Nanobody substitutions against a DUF4936 family protein

The target is a DUF4936 family protein from Undibacterium, possibly a single domain of it: MDCYVYFKTPQAQAAQVLQEQALWQQAIAAQLGCQGKLQRRPEIRDGLQTWMEVYRDVPPDFPARLSALLASQSLPLLNSVPRHQELFVDC

The starting nanobody, numbered sequentially along its chain, is: QVQLQESGGGLVQPGGSLRLSCAASGTPVGKYLMGWYRQAPGKERELVASIYGAGGTSYAESVEGRFTISRDNVKNTLYLQMNSLKPEDTAMYYCRDFNSESWGQGTQVTVSS

Folding the sequences together gives this model.
Amino acid sequence: MDCYVYFKTPQAQAAQVLQEQALWQQAIAAQLGCQGKLQRRPEIRDGLQTWMEVYRDVPPDFPARLSALLASQSLPLLNSVPRHQELFVDC
Amino acid sequence: QVQLQESGGGLVQPGGSLRLSCAASGTPVGKYLMGWYRQAPGKERELVASIYGAGGTSYAESVEGRFTISRDNVKNTLYLQMNSLKPEDTAMYYCRDFNSESWGQGTQVTVSS
């Protein structure tokens, strides 16, 4: 099962997103044993960048554990935006 | 349901100041990313200021140093202090709660030269 998480942030905060995401991926690796990949859309809409976190081959409880872990972290920008989780499986 | 009500707009001379308010209900202004947009006639909405956490702010380059975003968690109200106003700041100003993605009706700011 693969987990995709997308969120949007103001373009002016892109450097802060990258800084917090580096710390976030370290926490995920240390506590969940998973390594994510960060991507973004090339376009900006309504002054916002759209970011995607990609997690491959995760267990069914991964989305709940990911959300709980983020809430425990001192990552103020990432905790200030809605996150949309999408789950996919092979056909 | 989130409701956002902007106020504090008006007509001012160049170099003047205004303070916009956004009274929010159904969302805590201290929890999520909040922002101010503006829309001038014939233009797309522009994000001019945003705030998150205890002091995380960002500004559009065109307003940096002149505008200040703030919030009052007790009154559940978002503010935009606008100083050194210019004719190009003339627009309808909207606050936004990024969690609900709702828009208020806006408040008009007119800077007349």

All structures and outcomes here are computed, not measured, and each effect comes from comparing predicted interfaces.

Q: What happens with arginine in place of Gly53, in the nanobody's CDR2?

A: Predicted affinity falls sharply, and the mutant has no reliable pose. Gly53 only grazes the target's Ser80, so there may be too little room there for a long, charged side chain. The starting design remains the template, the best design so far, on which each mutant is built.

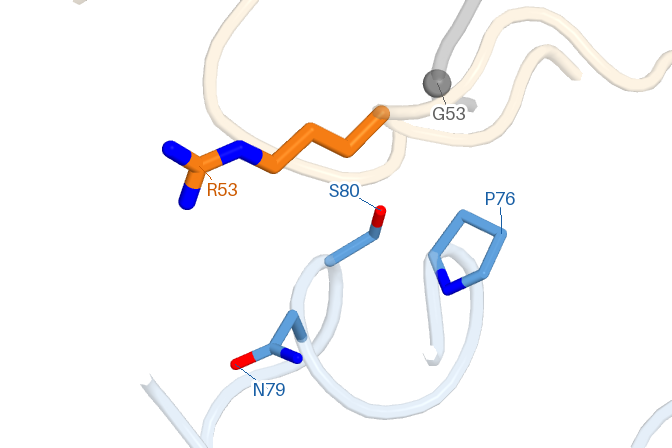
Arginine (orange) in place of Gly53 (gray), overlaid on the template's pose near target residues Pro76, Asn79 and Ser80 (blue). These views use one predicted model apiece and draw its polar contacts as dashes; some don't hold up in repeat predictions, and the text doesn't count them.

Q: What about aspartate in place of Glu101, in CDR3?

A: Predicted affinity rises, and this mutant becomes the template. The substitution keeps the charge and shortens the side chain, but neither residue touches the target consistently. Elsewhere, the binder's Ser58 loses a hydrogen bond to target Gln13, and its Asn99 eases off target Pro82. The contacts do not explain the gain.

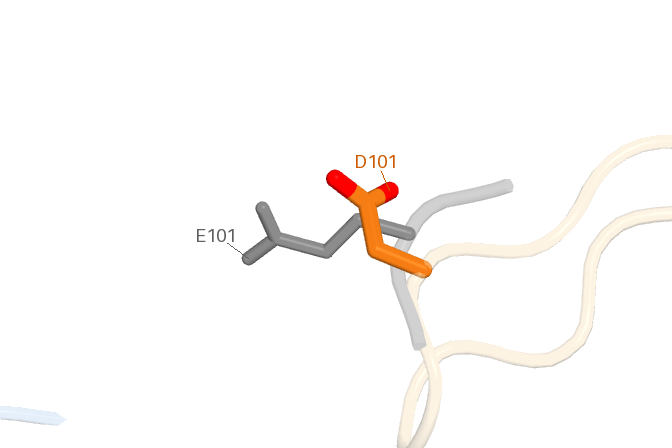
Aspartate in place of Glu101, with no target residue close enough to draw.

Q: How does the binder fare with glycine in place of Leu33 in CDR1 and aspartate in place of Tyr52 in CDR2?

A: There is a large fall in predicted affinity, with no dependable pose. Leu33 packs against the target's Pro10, Ser80 and Val81, and its backbone hydrogen-bonds to that of Ser80. Tyr52 lies against the target's Gln13, Pro76 and Leu77. Removing one side chain and making the other short and charged probably strips away much nonpolar contact, though their shares cannot be separated.

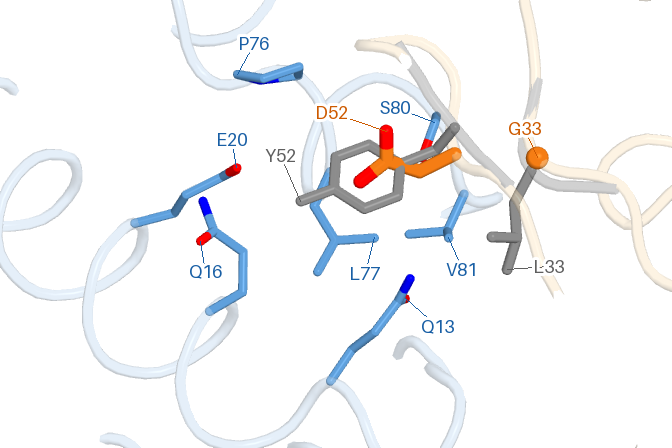
Glycine at 33 and aspartate at 52, overlaid on the template's pose near target Pro10's neighbour Gln13 and target Pro76, Leu77, Ser80 and Val81.

Q: Next, tryptophan in place of Tyr32 in CDR1, with serine in place of Thr57 in CDR2?

A: The pair raises predicted affinity, and both join the template. Tyr32 only brushes the target's Ser80, whereas the broader tryptophan ring rests on Ser80 and Val81. Thr57 hardly reaches the target's Gln13, while Ser57 makes a backbone hydrogen bond to it. Either change, or both, could be responsible.

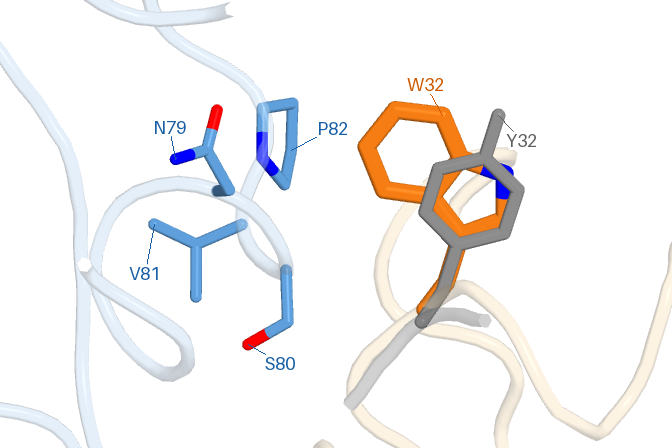
Tryptophan in place of Tyr32, beside target Asn79, Ser80, Val81 and Pro82.

Q: What follows from leucine in place of Tyr59 in CDR2 and tyrosine in place of Asn99 in CDR3?

A: Predicted affinity falls steeply, and no convincing pose emerges. Tyr59 has just a glancing contact with the target's Ala12, as does Asn99 with its Pro82. Such light contacts do not account for the loss.

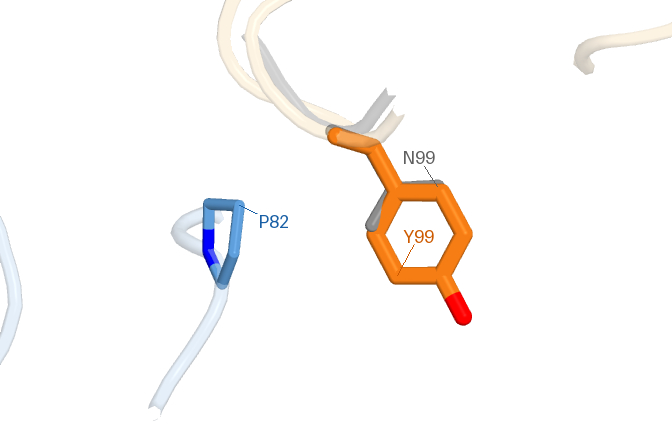
Tyrosine in place of Asn99, near target Pro82.

Q: And alanine in place of Lys31 with valine in place of Leu33, both in CDR1?

A: Predicted affinity falls a long way, leaving the pose uncertain. Lys31 merely skims the target's Asn79 and Ser80, while Leu33 packs on its Pro10 and Val81. Valine is shorter and branches next to the backbone, so it may fill that spot poorly, but the alanine could also contribute.

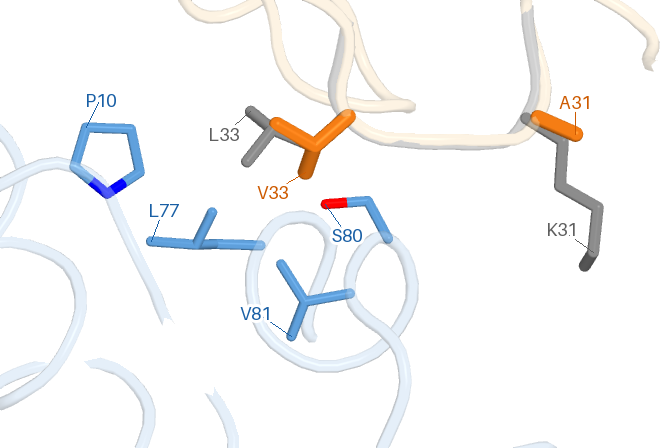
Alanine at 31 and valine at 33, overlaid on the template's pose near target Pro10, Leu77, Ser80 and Val81.

Q: What do aspartate in place of Pro28 and histidine in place of Trp32 do in CDR1?

A: They lower predicted affinity. Position 28 makes no lasting target contact with either residue. Histidine, smaller and more polar than tryptophan, loses the packing on the target's Ser80 and Val81. That is a plausible cause, although the aspartate cannot be ruled out.

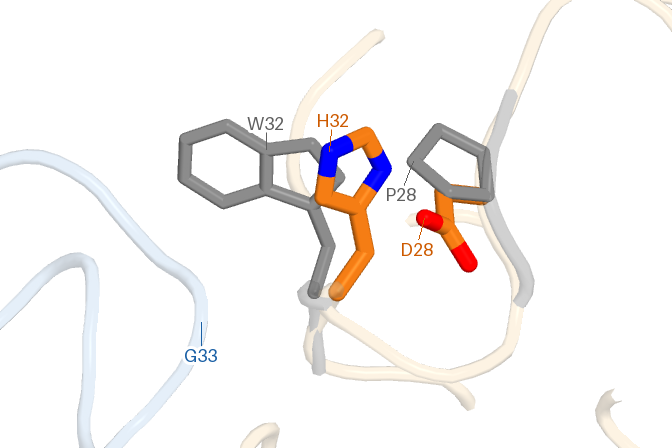
Aspartate at 28 and histidine at 32, with the template overlaid on the mutant's pose and target Gly33 drawn.

Q: What about asparagine in place of Trp32, together with tyrosine in place of Asn99?

A: Predicted affinity falls. Asn32 keeps only a faint touch on the target's Ser80, while Tyr99 now packs on its Val81 and Pro82. The binder's Leu33 adds packing on Ser80, but its framework Tyr37 stops packing on target Asp46. The new contacts apparently do not make up for those lost. Since a pose survives with Tyr99 here, leucine at 59 may have been the more disruptive half of the earlier pair.

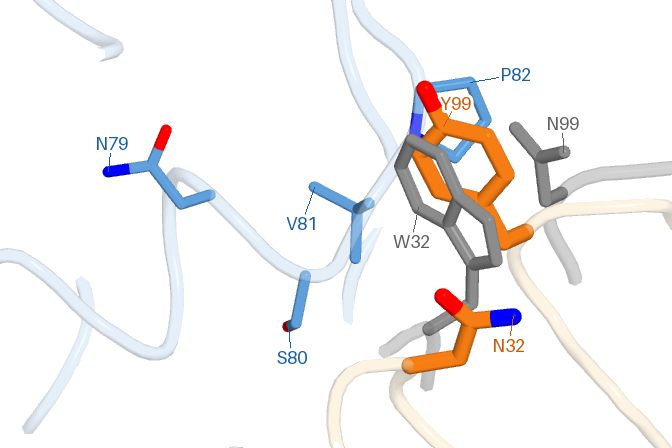
Asparagine at 32 and tyrosine at 99, beside target Asn79, Ser80, Val81 and Pro82.

Q: How does threonine in place of Pro28 fare alone?

A: Predicted affinity holds about level, and the template is unchanged. Neither residue keeps contact with the target, and the loop seems able to do without proline's rigidity.

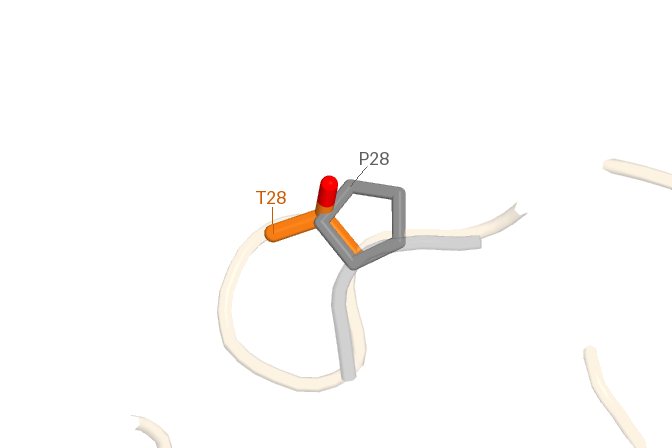
Threonine in place of Pro28, with no target residue in drawing range.

Q: What happens with alanine in place of Ser50, in CDR2?

A: Predicted affinity falls heavily, and the model finds no trustworthy pose. The substitution removes only a hydroxyl, from a residue that just grazes the target's Pro10. Ser50 hydrogen-bonds to target Gln13 in the starting design, so the hydroxyl may have a polar role, but the template's contacts leave the size of the loss unexplained.

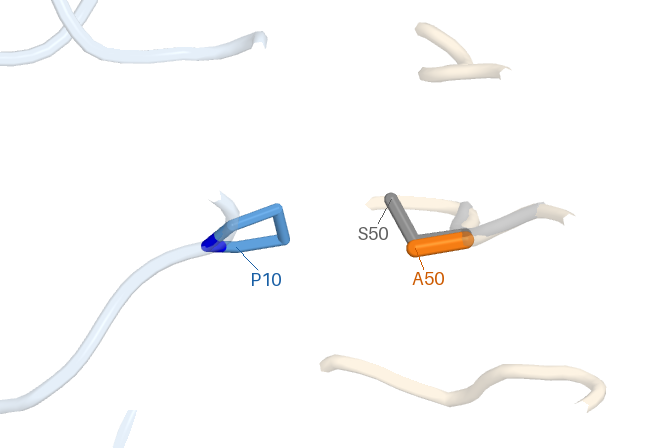
Alanine in place of Ser50, overlaid on the template's pose near target Pro10.

Q: And arginine in place of Asn99?

A: Predicted affinity falls, and the nanobody docks differently. Asn99 lightly touches the target's Pro82, whereas Arg99 grazes its Gly33 and Gln35. A long, positive side chain may suit the original arrangement poorly, and it finds little to hold in the new one.

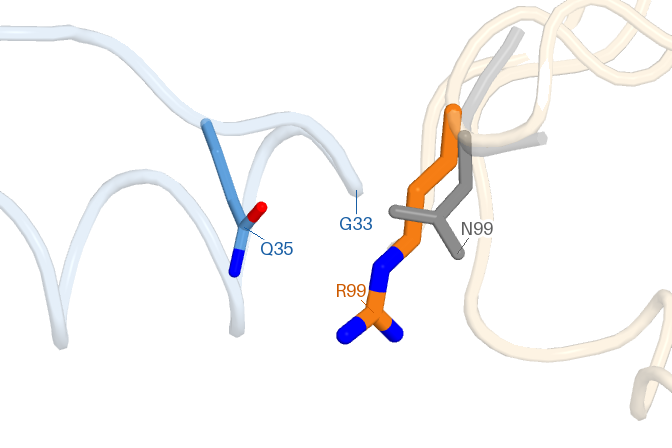
Arginine in place of Asn99 near target Gly33 and Gln35, with the template overlaid on the mutant's pose.

Q: What comes of leucine in place of Tyr52 with serine in place of Asn99?

A: The fall in predicted affinity is large. Tyr52 covers the target's Pro76 and Leu77, while leucine shifts to Leu77 and Ser80. Ser99 brushes target Pro82 much as asparagine does. The binder's Gly53 gains a backbone hydrogen bond to Ser80, but its Arg45 loses a salt bridge with target Asp46. Aromatic rings stack well on proline, so losing the tyrosine may matter most, though this pair cannot establish that.

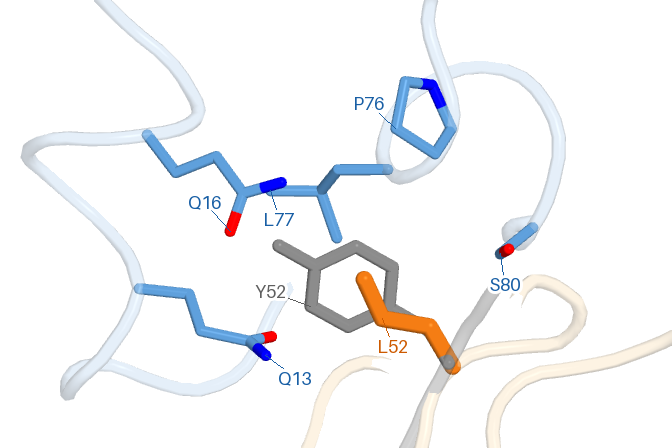
Leucine in place of Tyr52, near target Gln13, Pro76, Leu77 and Ser80.

Q: How about leucine in place of Ser57?

A: Predicted affinity falls. The backbone hydrogen bond to the target's Gln13 persists, and the binder's Tyr52 even adds packing on target Ser80. Leucine itself gains no contact, so its nonpolar bulk may be a poor match beside a polar glutamine.

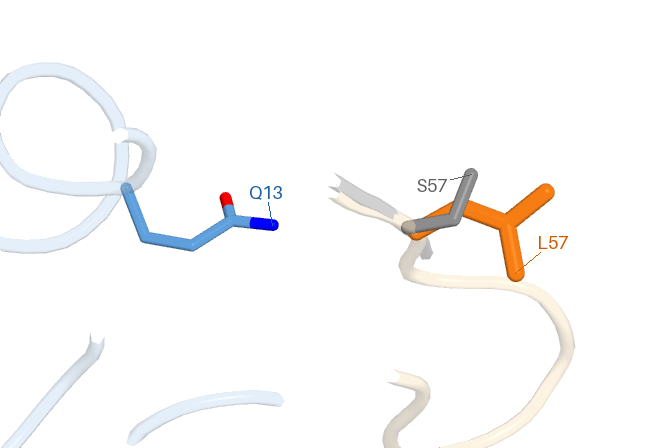
Leucine in place of Ser57, beside target Gln13.

Q: What does tryptophan in place of Leu33 do?

A: It sends predicted affinity far down, with no reliable pose. Leucine sits against the target's Pro10 and Val81 while its backbone bonds to Ser80. The much larger ring probably cannot fit there without pushing the two backbones apart.

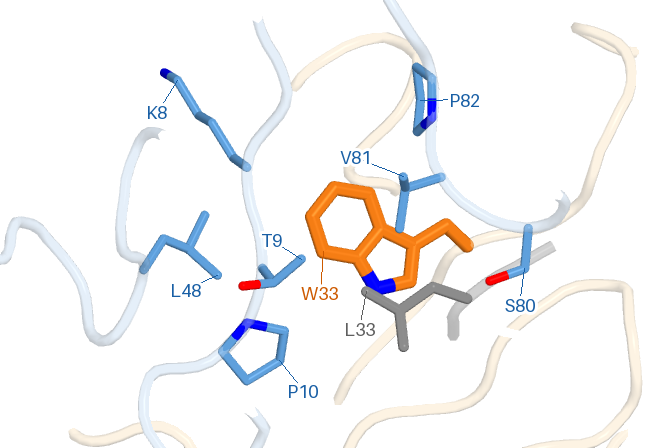
Tryptophan in place of Leu33, among target residues including Pro10, Leu48, Ser80 and Val81.

Q: What about leucine in place of Lys31 in CDR1 and isoleucine in place of Phe98 in CDR3?

A: Predicted affinity falls sharply, and the pose is unresolved. Lys31 has only faint contact with the target's Asn79 and Ser80, but Phe98 packs on its Leu48. Isoleucine may lack the reach and flat face for that contact. However, both mutants that replace Lys31 fare badly, so the lysine may matter too.

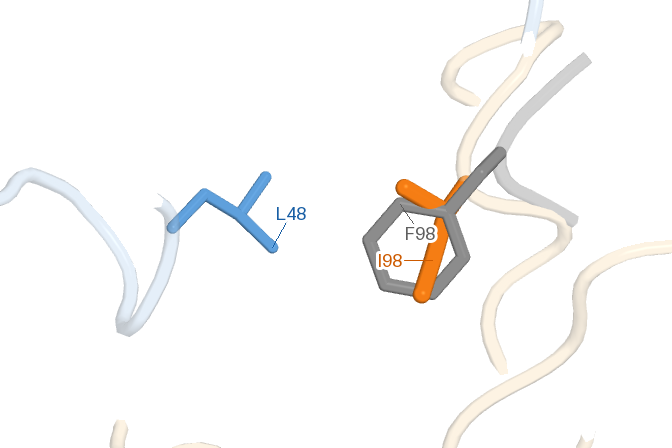
Isoleucine in place of Phe98, overlaid on the template's pose near target Leu48.

Q: And asparagine in place of Leu33?

A: Predicted affinity falls a great deal, without a dependable pose. Asparagine is close to leucine in size, but its polar amide is ill suited to the target's Pro10 and Val81. Taken with the tryptophan result, this suggests the site selects for both size and nonpolar character.

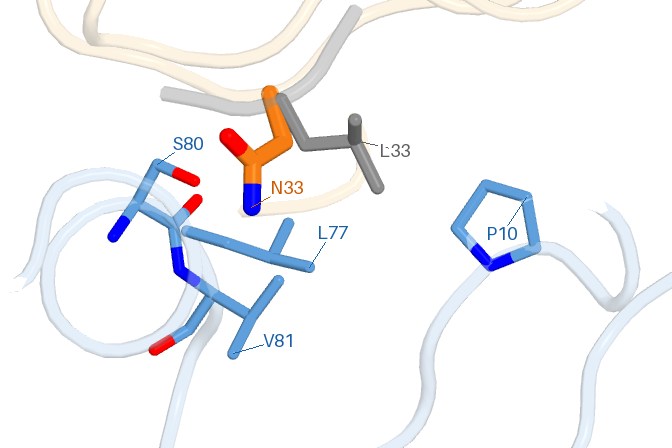
Asparagine in place of Leu33, overlaid on the template's pose near target Pro10, Leu77, Ser80 and Val81.

Q: What happens with threonine in place of Pro28 in CDR1 and glycine in place of Ser58 in CDR2?

A: Predicted affinity rises, and the template takes both substitutions. Thr28 still makes no steady contact and has little effect alone, which points to the glycine. Ser58 packs on the target's Gln13, whereas Gly58 only skims Ala12 and Gln13. The binder's Ser50 now packs on target Pro10, though its Trp32 lets go of target Val81. Removing the side chain may let CDR2 settle more comfortably.

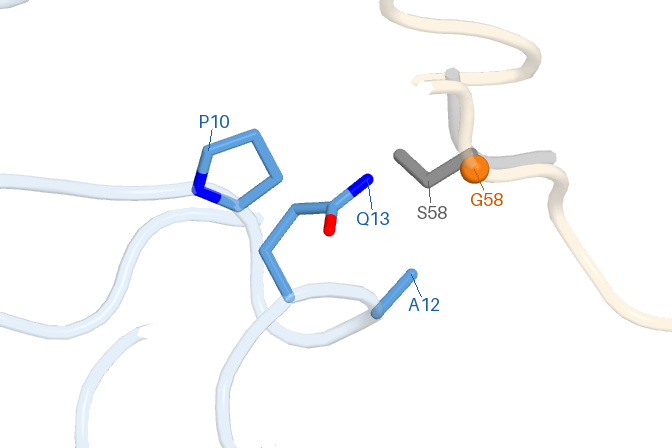
Glycine in place of Ser58, near target Pro10, Ala12 and Gln13.

Q: What about valine in place of Gly58?

A: Predicted affinity falls steeply. Valine does pack on the target's Ala12 and Gln13, and the binder's Tyr52 adds contact with target Ser80. But the binder's Ser50 comes off Pro10, and its Ser57 loses the backbone hydrogen bond to Gln13. The branched side chain seems to act as a wedge, consistent with glycine being favored over serine.

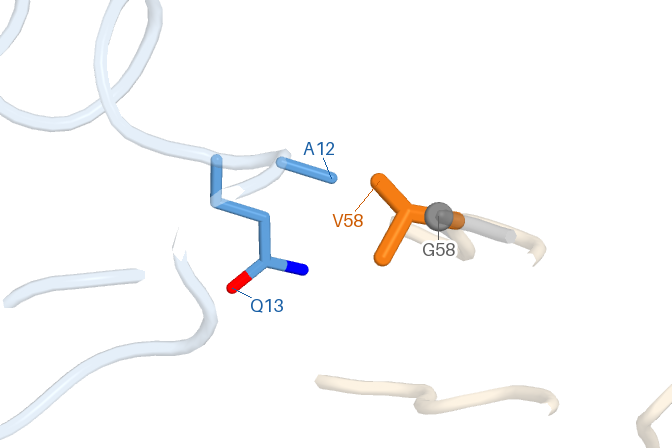
Valine in place of Gly58, beside target Ala12 and Gln13.

The best design overall carries Thr28, Trp32, Ser57, Gly58 and Asp101. Its predicted affinity is far above that of the starting nanobody, although the modelled interface is only moderately confident.

Its sequence is: QVQLQESGGGLVQPGGSLRLSCAASGTTVGKWLMGWYRQAPGKERELVASIYGAGGSGYAESVEGRFTISRDNVKNTLYLQMNSLKPEDTAMYYCRDFNSDSWGQGTQVTVSS

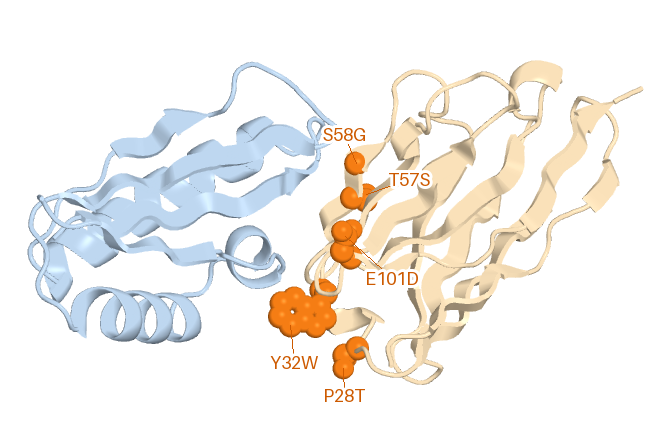
The final complex, with the target pale blue, the binder pale orange and side chains that differ from the start as orange spheres.

For this target, the predictions favor a medium-sized nonpolar side chain at binder position 33, where leucine packs on target Pro10 and Val81 and bonds backbone to backbone with Ser80. They favor aromatic rings around it: Trp32 on target Ser80, Tyr52 on target Gln13, Pro76 and Leu77, and Phe98 on target Leu48, though these preferences come from paired substitutions. The framework also contributes, with Tyr37 packing on target Asp46 and hydrogen-bonding to its backbone, and Leu47 resting on target Pro10 and Gly47.

Near the target's Pro10, Ala12 and Gln13, the predictions favor small binder residues: serine at 50, serine at 57 with its backbone hydrogen bond, and glycine at 58. Aspartate is preferred to glutamate at 101 for unclear reasons, and position 28 accepts proline or threonine. The predictions argue against a bulky or polar residue at 33, losing the hydroxyl at 50, arginine at 53 or 99, and larger nonpolar side chains at 57 or 58, even when these add contacts.